The target is a nucleotidyltransferase from Bifidobacterium oedipodis, or possibly one domain of it, and the binder is a 63-residue minibinder.

Target sequence: METQEDQRVDDGMTLTPAPIAQIARPIARANGICQLYLFGSRANGNANPDSDVDFLYSVDQNTNRVTSVREFRQALRDALGTDVDLVRKDYLTEPIENPLAALQRDLFVSNIMSHKVYRILPQEGADNE

Starting binder: SDPSLEQFKAWLKKNDLERVKAQLEILLILYRQAKADGKRYLARFYKPKIEAARKAIAEKEGQ

Predicted structure:
Amino acid sequence: METQEDQRVDDGMTLTPAPIAQIARPIARANGICQLYLFGSRANGNANPDSDVDFLYSVDQNTNRVTSVREFRQALRDALGTDVDLVRKDYLTEPIENPLAALQRDLFVSNIMSHKVYRILPQEGADNE
Amino acid sequence: SDPSLEQFKAWLKKNDLERVKAQLEILLILYRQAKADGKRYLARFYKPKIEAARKAIAEKEGQ
Repeated sequence: METQEDQRVDDGMTLTPAPIAQIARPIARANGICQLYLFGSRANGNANPDSDVDFLYSVDQNTNRVTSVREFRQALRDALGTDVDLVRKDYLTEPIENPLAALQRDLFVSNIMSHKVYRILPQEGADNE
Repeated sequence: SDPSLEQFKAWLKKNDLERVKAQLEILLILYRQAKADGKRYLARFYKPKIEAARKAIAEKEGQ
């Protein structure tokens, strides 16, 4: 495998999961996000500075807050300095009536579960509120 | 070496031409929606499956 010495410097950050989590966690909390997971190339060590940052998320349904997914994505893009994709965690489990679409969802779940996923929220050891 | 793609390829082999064509139609719809919505991870996820379905159709039609 090629070493990490080939990183791109002018973007300012070759973000690994820990810095991504430190940046994203307070933004997610401010936007009513109760679960947040990093997946994709940033979670797997395959990323370069221009790679998207891919998150699974869920919204706290027990609050009266209205979450704007667009505003949440933009805040993450601004803070991380690269583009962000958000996938609702509910997509992984929600009933899908069309069996053709259900197959593709099941394959998507299989893909996610066969690779590394980093949990950002809830924070391990920090659920003492 | 994406296990989800290999699972789909196995499904393509086991299913008849009509089923495979139906799956390609849904994949194209899902892909276009993902691109229009800026959901690039989903678009990247669907694209190799579209290619695999097209290949399977060509193979079954050439039998």

The target's site combines a largely greasy helical stretch, including L100, L103, Q104, L107, F108 and N111, with an acidic patch formed by D52, D54, D83 and D85. All three binder helices meet the helical stretch, and the third also reaches the acids. Every structure and binding effect described here is computed, not measured.

Each round mutates the incumbent, the best binder so far.

What does I26M do in helix 2?

Predicted affinity rises, and the variant becomes the incumbent. Methionine lies against the target's L100 and A101, as isoleucine did, while binder P3 newly meets target S114 and binder A22 meets L100. A flexible side chain may let the binder settle more snugly, though its unchanged partners leave that uncertain.

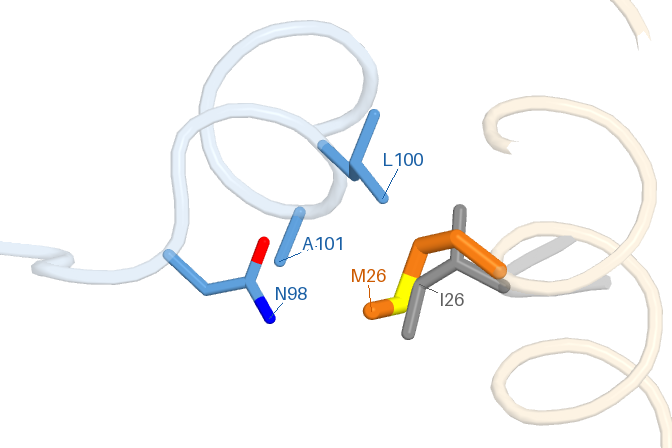
I26M beside target N98, L100 and A101, with the old side chain gray, the new one orange and target residues blue. The close-ups each come from a single predicted structure, whose polar contacts are dashed; the text counts only contacts that most of the models share.

How does S4E fare in helix 1?

The prediction is about level, so the incumbent stays. Serine rests against target L107 and N111; glutamate leaves L107 and hydrogen-bonds to N111. Binder D2 loses its own bond to N111, and binder R44 gains a salt bridge to target D85, so gains and losses may cancel.

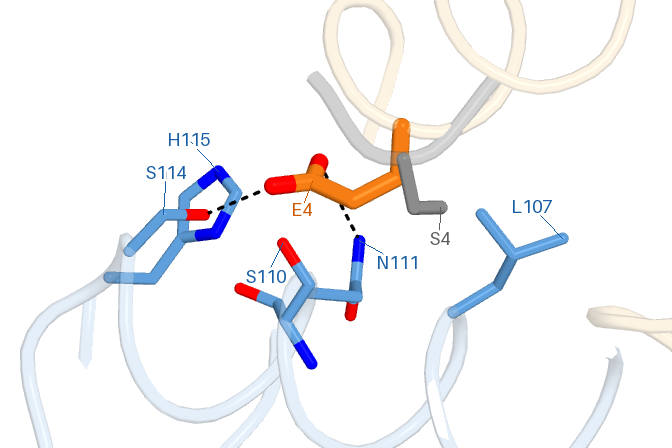
S4E with target L107, S110 and N111.

What happens with L42I in helix 3?

It is a far poorer predicted binder and is dropped. Isoleucine keeps leucine's contact with target F108 and adds V87, so the contacts do not explain the loss. Branching next to the backbone may suit this helical position badly.

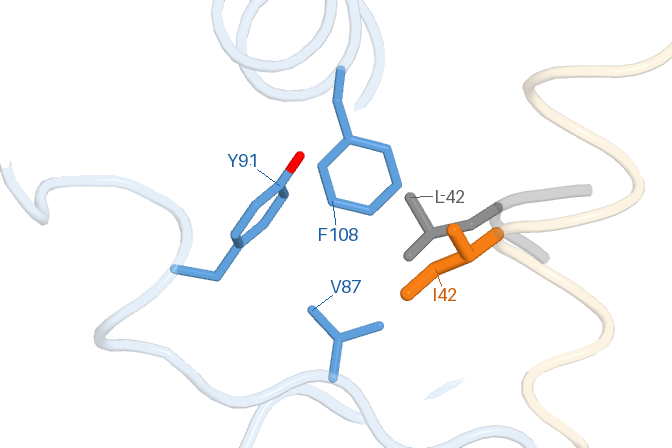
L42I with target V87, Y91 and F108.

And K49H, farther along that helix?

This comes out ahead in the prediction and takes over as incumbent. Both side chains touch target L107, and a compact, mostly uncharged ring may be a more suitable neighbour for leucine than lysine is. No contact is gained, however, and binder Q23 loses its hydrogen bond to target Q104.

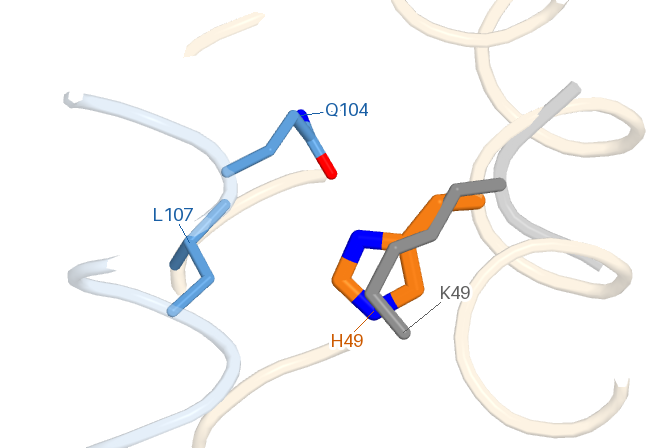
K49H with target Q104 and L107.

What follows from Q7E in helix 1?

Predicted affinity falls sharply, and the mutation is discarded. Glutamine only grazes target L107 and S110, while glutamate has no lasting contact and the binder adopts a different pose. Such light contact hardly explains this, although a charge near L107 may be unwelcome.

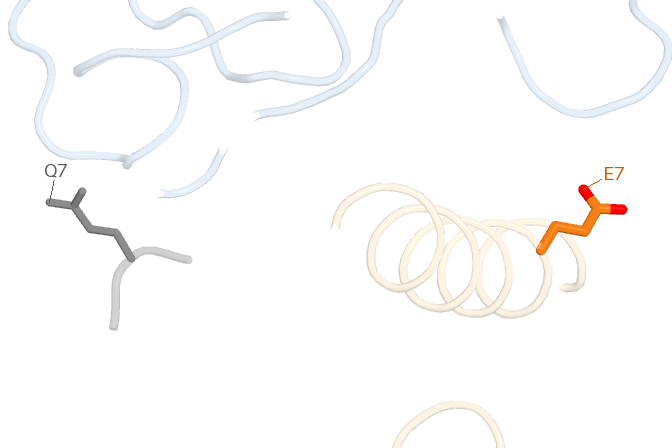
Q7E, with the old binder laid onto the new pose and no target residue close enough to draw.

What about R44N+F45Y in helix 3?

The pair is predicted to impair binding severely and is not kept. In the incumbent, R44 forms salt bridges with target D52 and D54, and F45 nestles against L107, F108 and N111. The variant cannot be placed reliably. Losing the positive charge or adding a hydroxyl to a greasy contact could each be responsible.

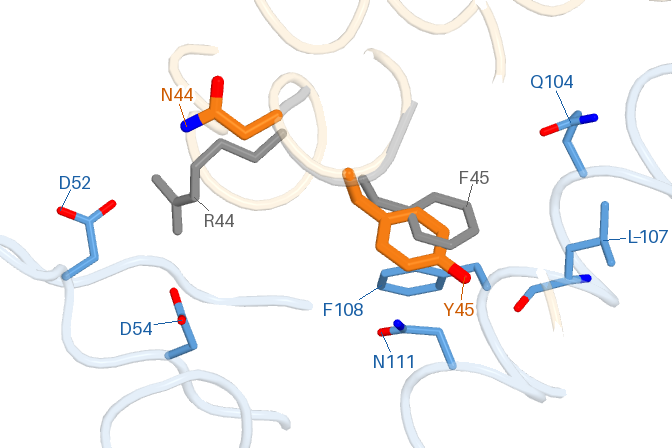
R44N+F45Y laid onto the earlier pose, with target D52, D54, L107, F108 and N111.

Where does Y41Q, also in helix 3, lead?

It is expected to be a much weaker binder, and the incumbent stands. Tyrosine spans target F39, D54 and F108 and hydrogen-bonds to N111, while its backbone bonds to D85. With glutamine, no dependable binding arrangement emerges, which suggests that the broad ring helps anchor the binder.

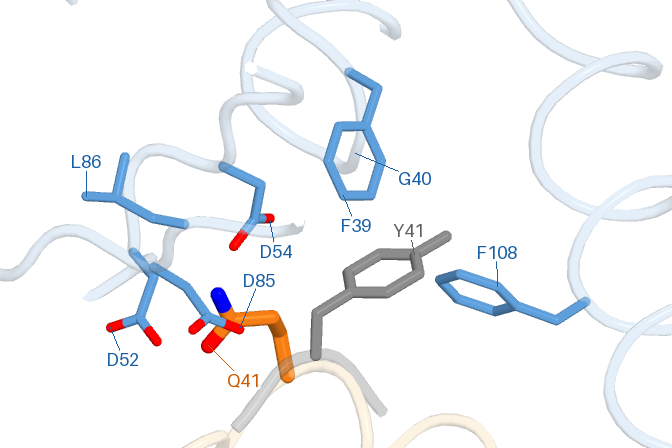
Y41Q laid onto the earlier pose, with target F39, D54, D85 and F108.

How does L30E+R40M, across helices 2 and 3, compare?

It comes out far behind in the prediction and is set aside. Binder L30 leans on target Q104, and R40 forms salt bridges with D52 and D83. The variant's position on the target is uncertain. Methionine cannot pair with those acids, and glutamate puts a charge where leucine sat, but their effects cannot be separated.

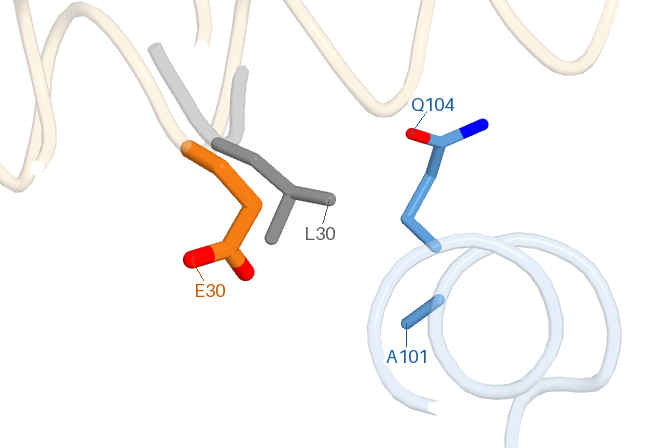
L30E laid onto the earlier pose, with target A101 and Q104.

What does L42F do in helix 3?

Predicted affinity falls steeply, so leucine stays. The pose changes, and phenylalanine lies against target L103, D106, L107 and S110 instead of F108. Taken with L42I, this implies that the position needs leucine's shape, with greasiness alone being insufficient.

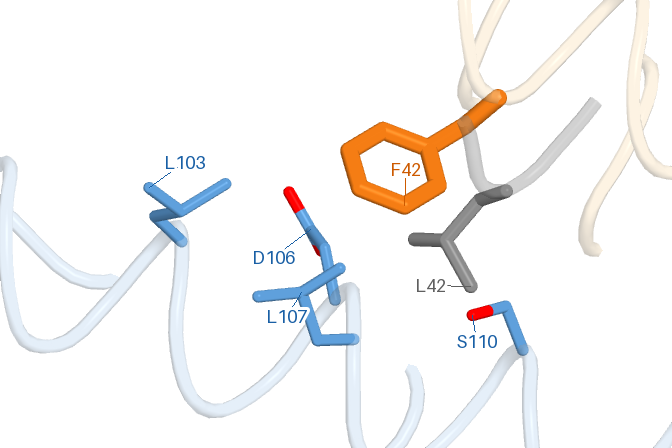
L42F, with the old binder laid onto the new pose, beside target L103, D106, L107 and S110.

What comes of M26T+R40K, in helices 2 and 3?

Predicted binding is essentially unchanged, and neither mutation is adopted. Threonine still touches target L100 and A101. Lysine preserves the salt bridges to D52 and D83 and the backbone bond to D85, though it loses arginine's snug fit against D52. Binder Q23 also slips off target L103. Both replacements appear to cover the main jobs of the old residues.

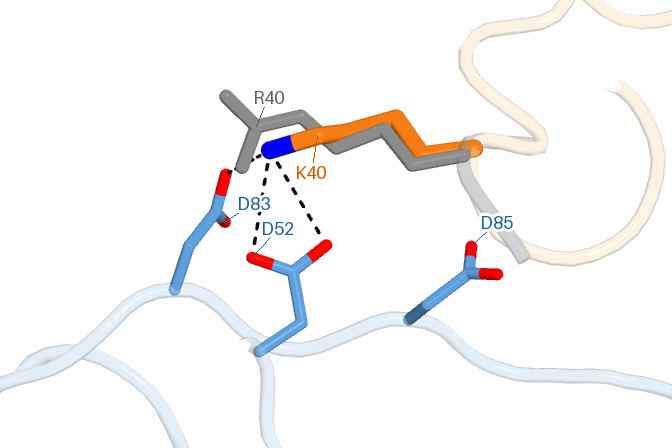
R40K with target D52, D83 and D85.

How does K39H fare in the loop before helix 3?

It ties with the incumbent in the prediction and is left out. Lysine just brushes target D85, whereas histidine hydrogen-bonds to the backbone of L86, and binder R40 settles against D83. These additions may merely offset the loss of a positive charge near the acids.

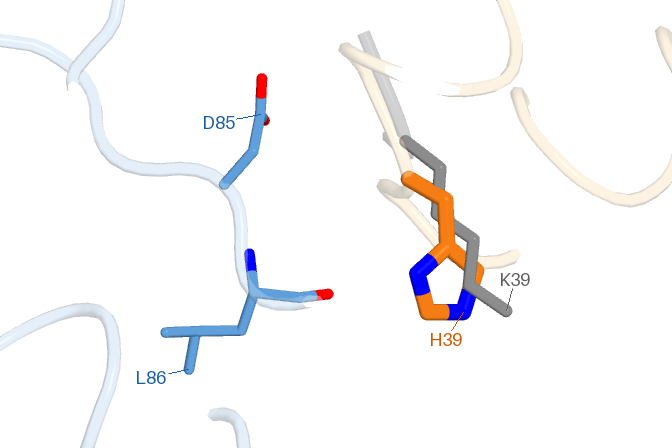
K39H with target D85 and L86.

What is the effect of F8Y+A22L, in helices 1 and 2?

The variant is a much poorer predicted binder and goes no further. Binder F8 sits against target L107 and A22 skims L100; after the mutations, no trustworthy pose is found. Both add bulk, so crowding is plausible, as is a poorly accommodated hydroxyl, but neither mutation can be singled out.

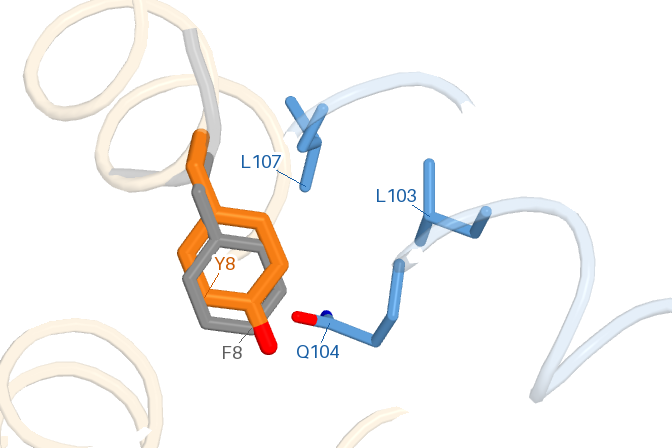
F8Y laid onto the earlier pose, with target L103, Q104 and L107.

And L30K+H49I, in helices 2 and 3?

This is expected to be a far weaker binder, so the incumbent remains. Binder L30 meets target Q104 and H49 meets L107, but the variant's placement is too doubtful to assign new contacts. Both variants with a charge at position 30 fare badly, hinting at a need for a nonpolar residue, though each carries another mutation.

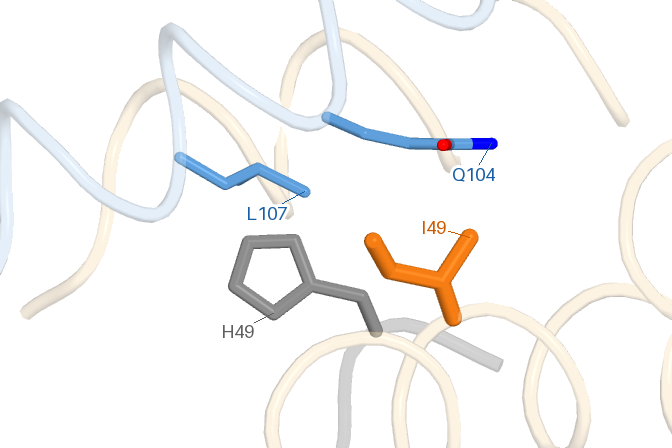
H49I with target Q104 and L107.

What does L27V+Y46H do in helices 2 and 3?

The pair is predicted to improve binding and becomes the incumbent. Valine keeps leucine's contact with target Q104. Histidine sits against Q104 too, where tyrosine only skirted it and Y91. Binder Q23 regains its hydrogen bond to Q104, and binder H49 bonds to it as well. Smaller side chains may fit around this glutamine better, though the credit cannot be divided.

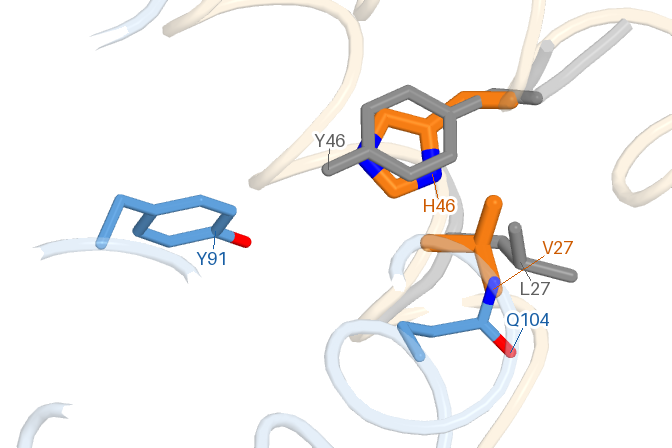
L27V+Y46H with target Y91 and Q104.

How does Y41N turn out in helix 3?

It comes out behind in the prediction and is not carried forward. Asparagine retains contact with target F39 and D54 and the backbone bond to D85, and adds a hydrogen bond to D54. It loses F108 and the bond to N111, however. As with glutamine, an amide seems unable to replace the ring's reach and surface.

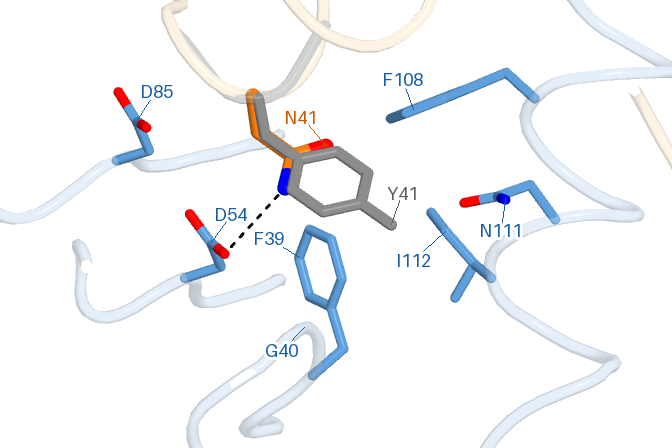
Y41N with target F39, D54, D85, F108 and N111.

What does R40K do on its own in helix 3?

Predicted affinity holds about steady, so arginine stays. Lysine makes the same salt bridges to target D52 and D83 and the same backbone bond to D85, while nestling less against the acids. Positive charge seems to matter more here than arginine's particular shape.

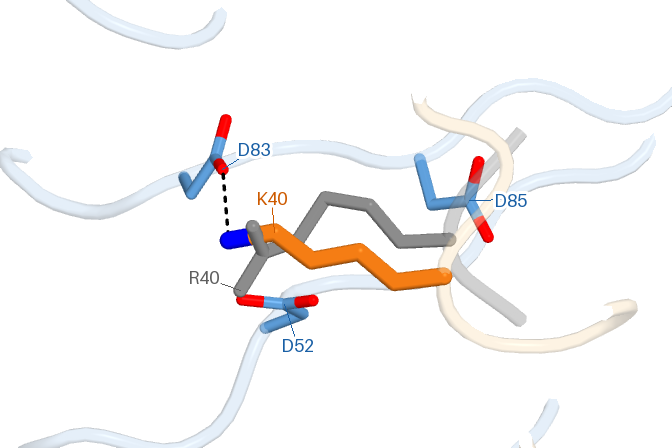
R40K with target D52, D83 and D85.

The best design overall carries I26M+L27V+Y46H+K49H. It is expected to be a much stronger binder than the starting design, and its interface is modelled with confidence.

Final binder: SDPSLEQFKAWLKKNDLERVKAQLEMVLILYRQAKADGKRYLARFHKPHIEAARKAIAEKEGQ

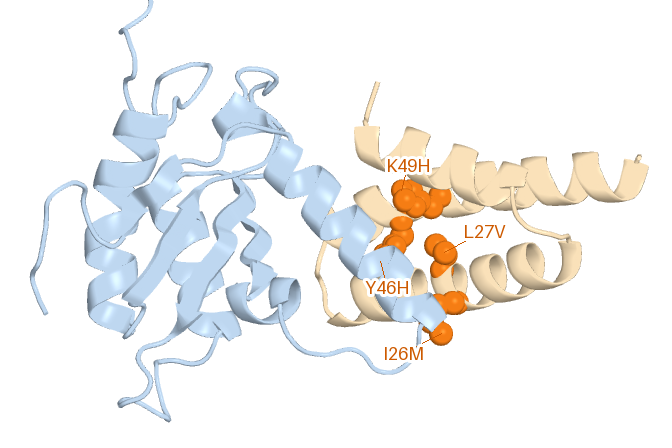
The final complex, with the target pale blue, the binder pale orange and side chains that differ from the start as orange spheres.

What does this target want from a binder?

The predictions favor an interface carried by helix 3. Binder position 40 suits arginine or lysine facing target D52 and D83, and R44 supplies a matching charge for D52 and D54. Tyrosine at 41 links the acidic patch to F108 and N111, leucine at 42 fits against F108, and F45 covers L107, F108 and N111.

Along the target's helical stretch, the favored binder side chains are uncharged: F8 and H49 at L107, M26 at L100 and A101, and Q23, V27, L30 and H46 around Q104. Positions 4, 26 and 39 appear to allow some variety.

The predictions argue against amides at 41, isoleucine or phenylalanine at 42, and glutamate at 7. On the less certain evidence of paired mutations, they also discourage removing the charge at 40 or 44, charging position 30, adding a hydroxyl at 8 or 45, enlarging 22, and placing isoleucine at 49.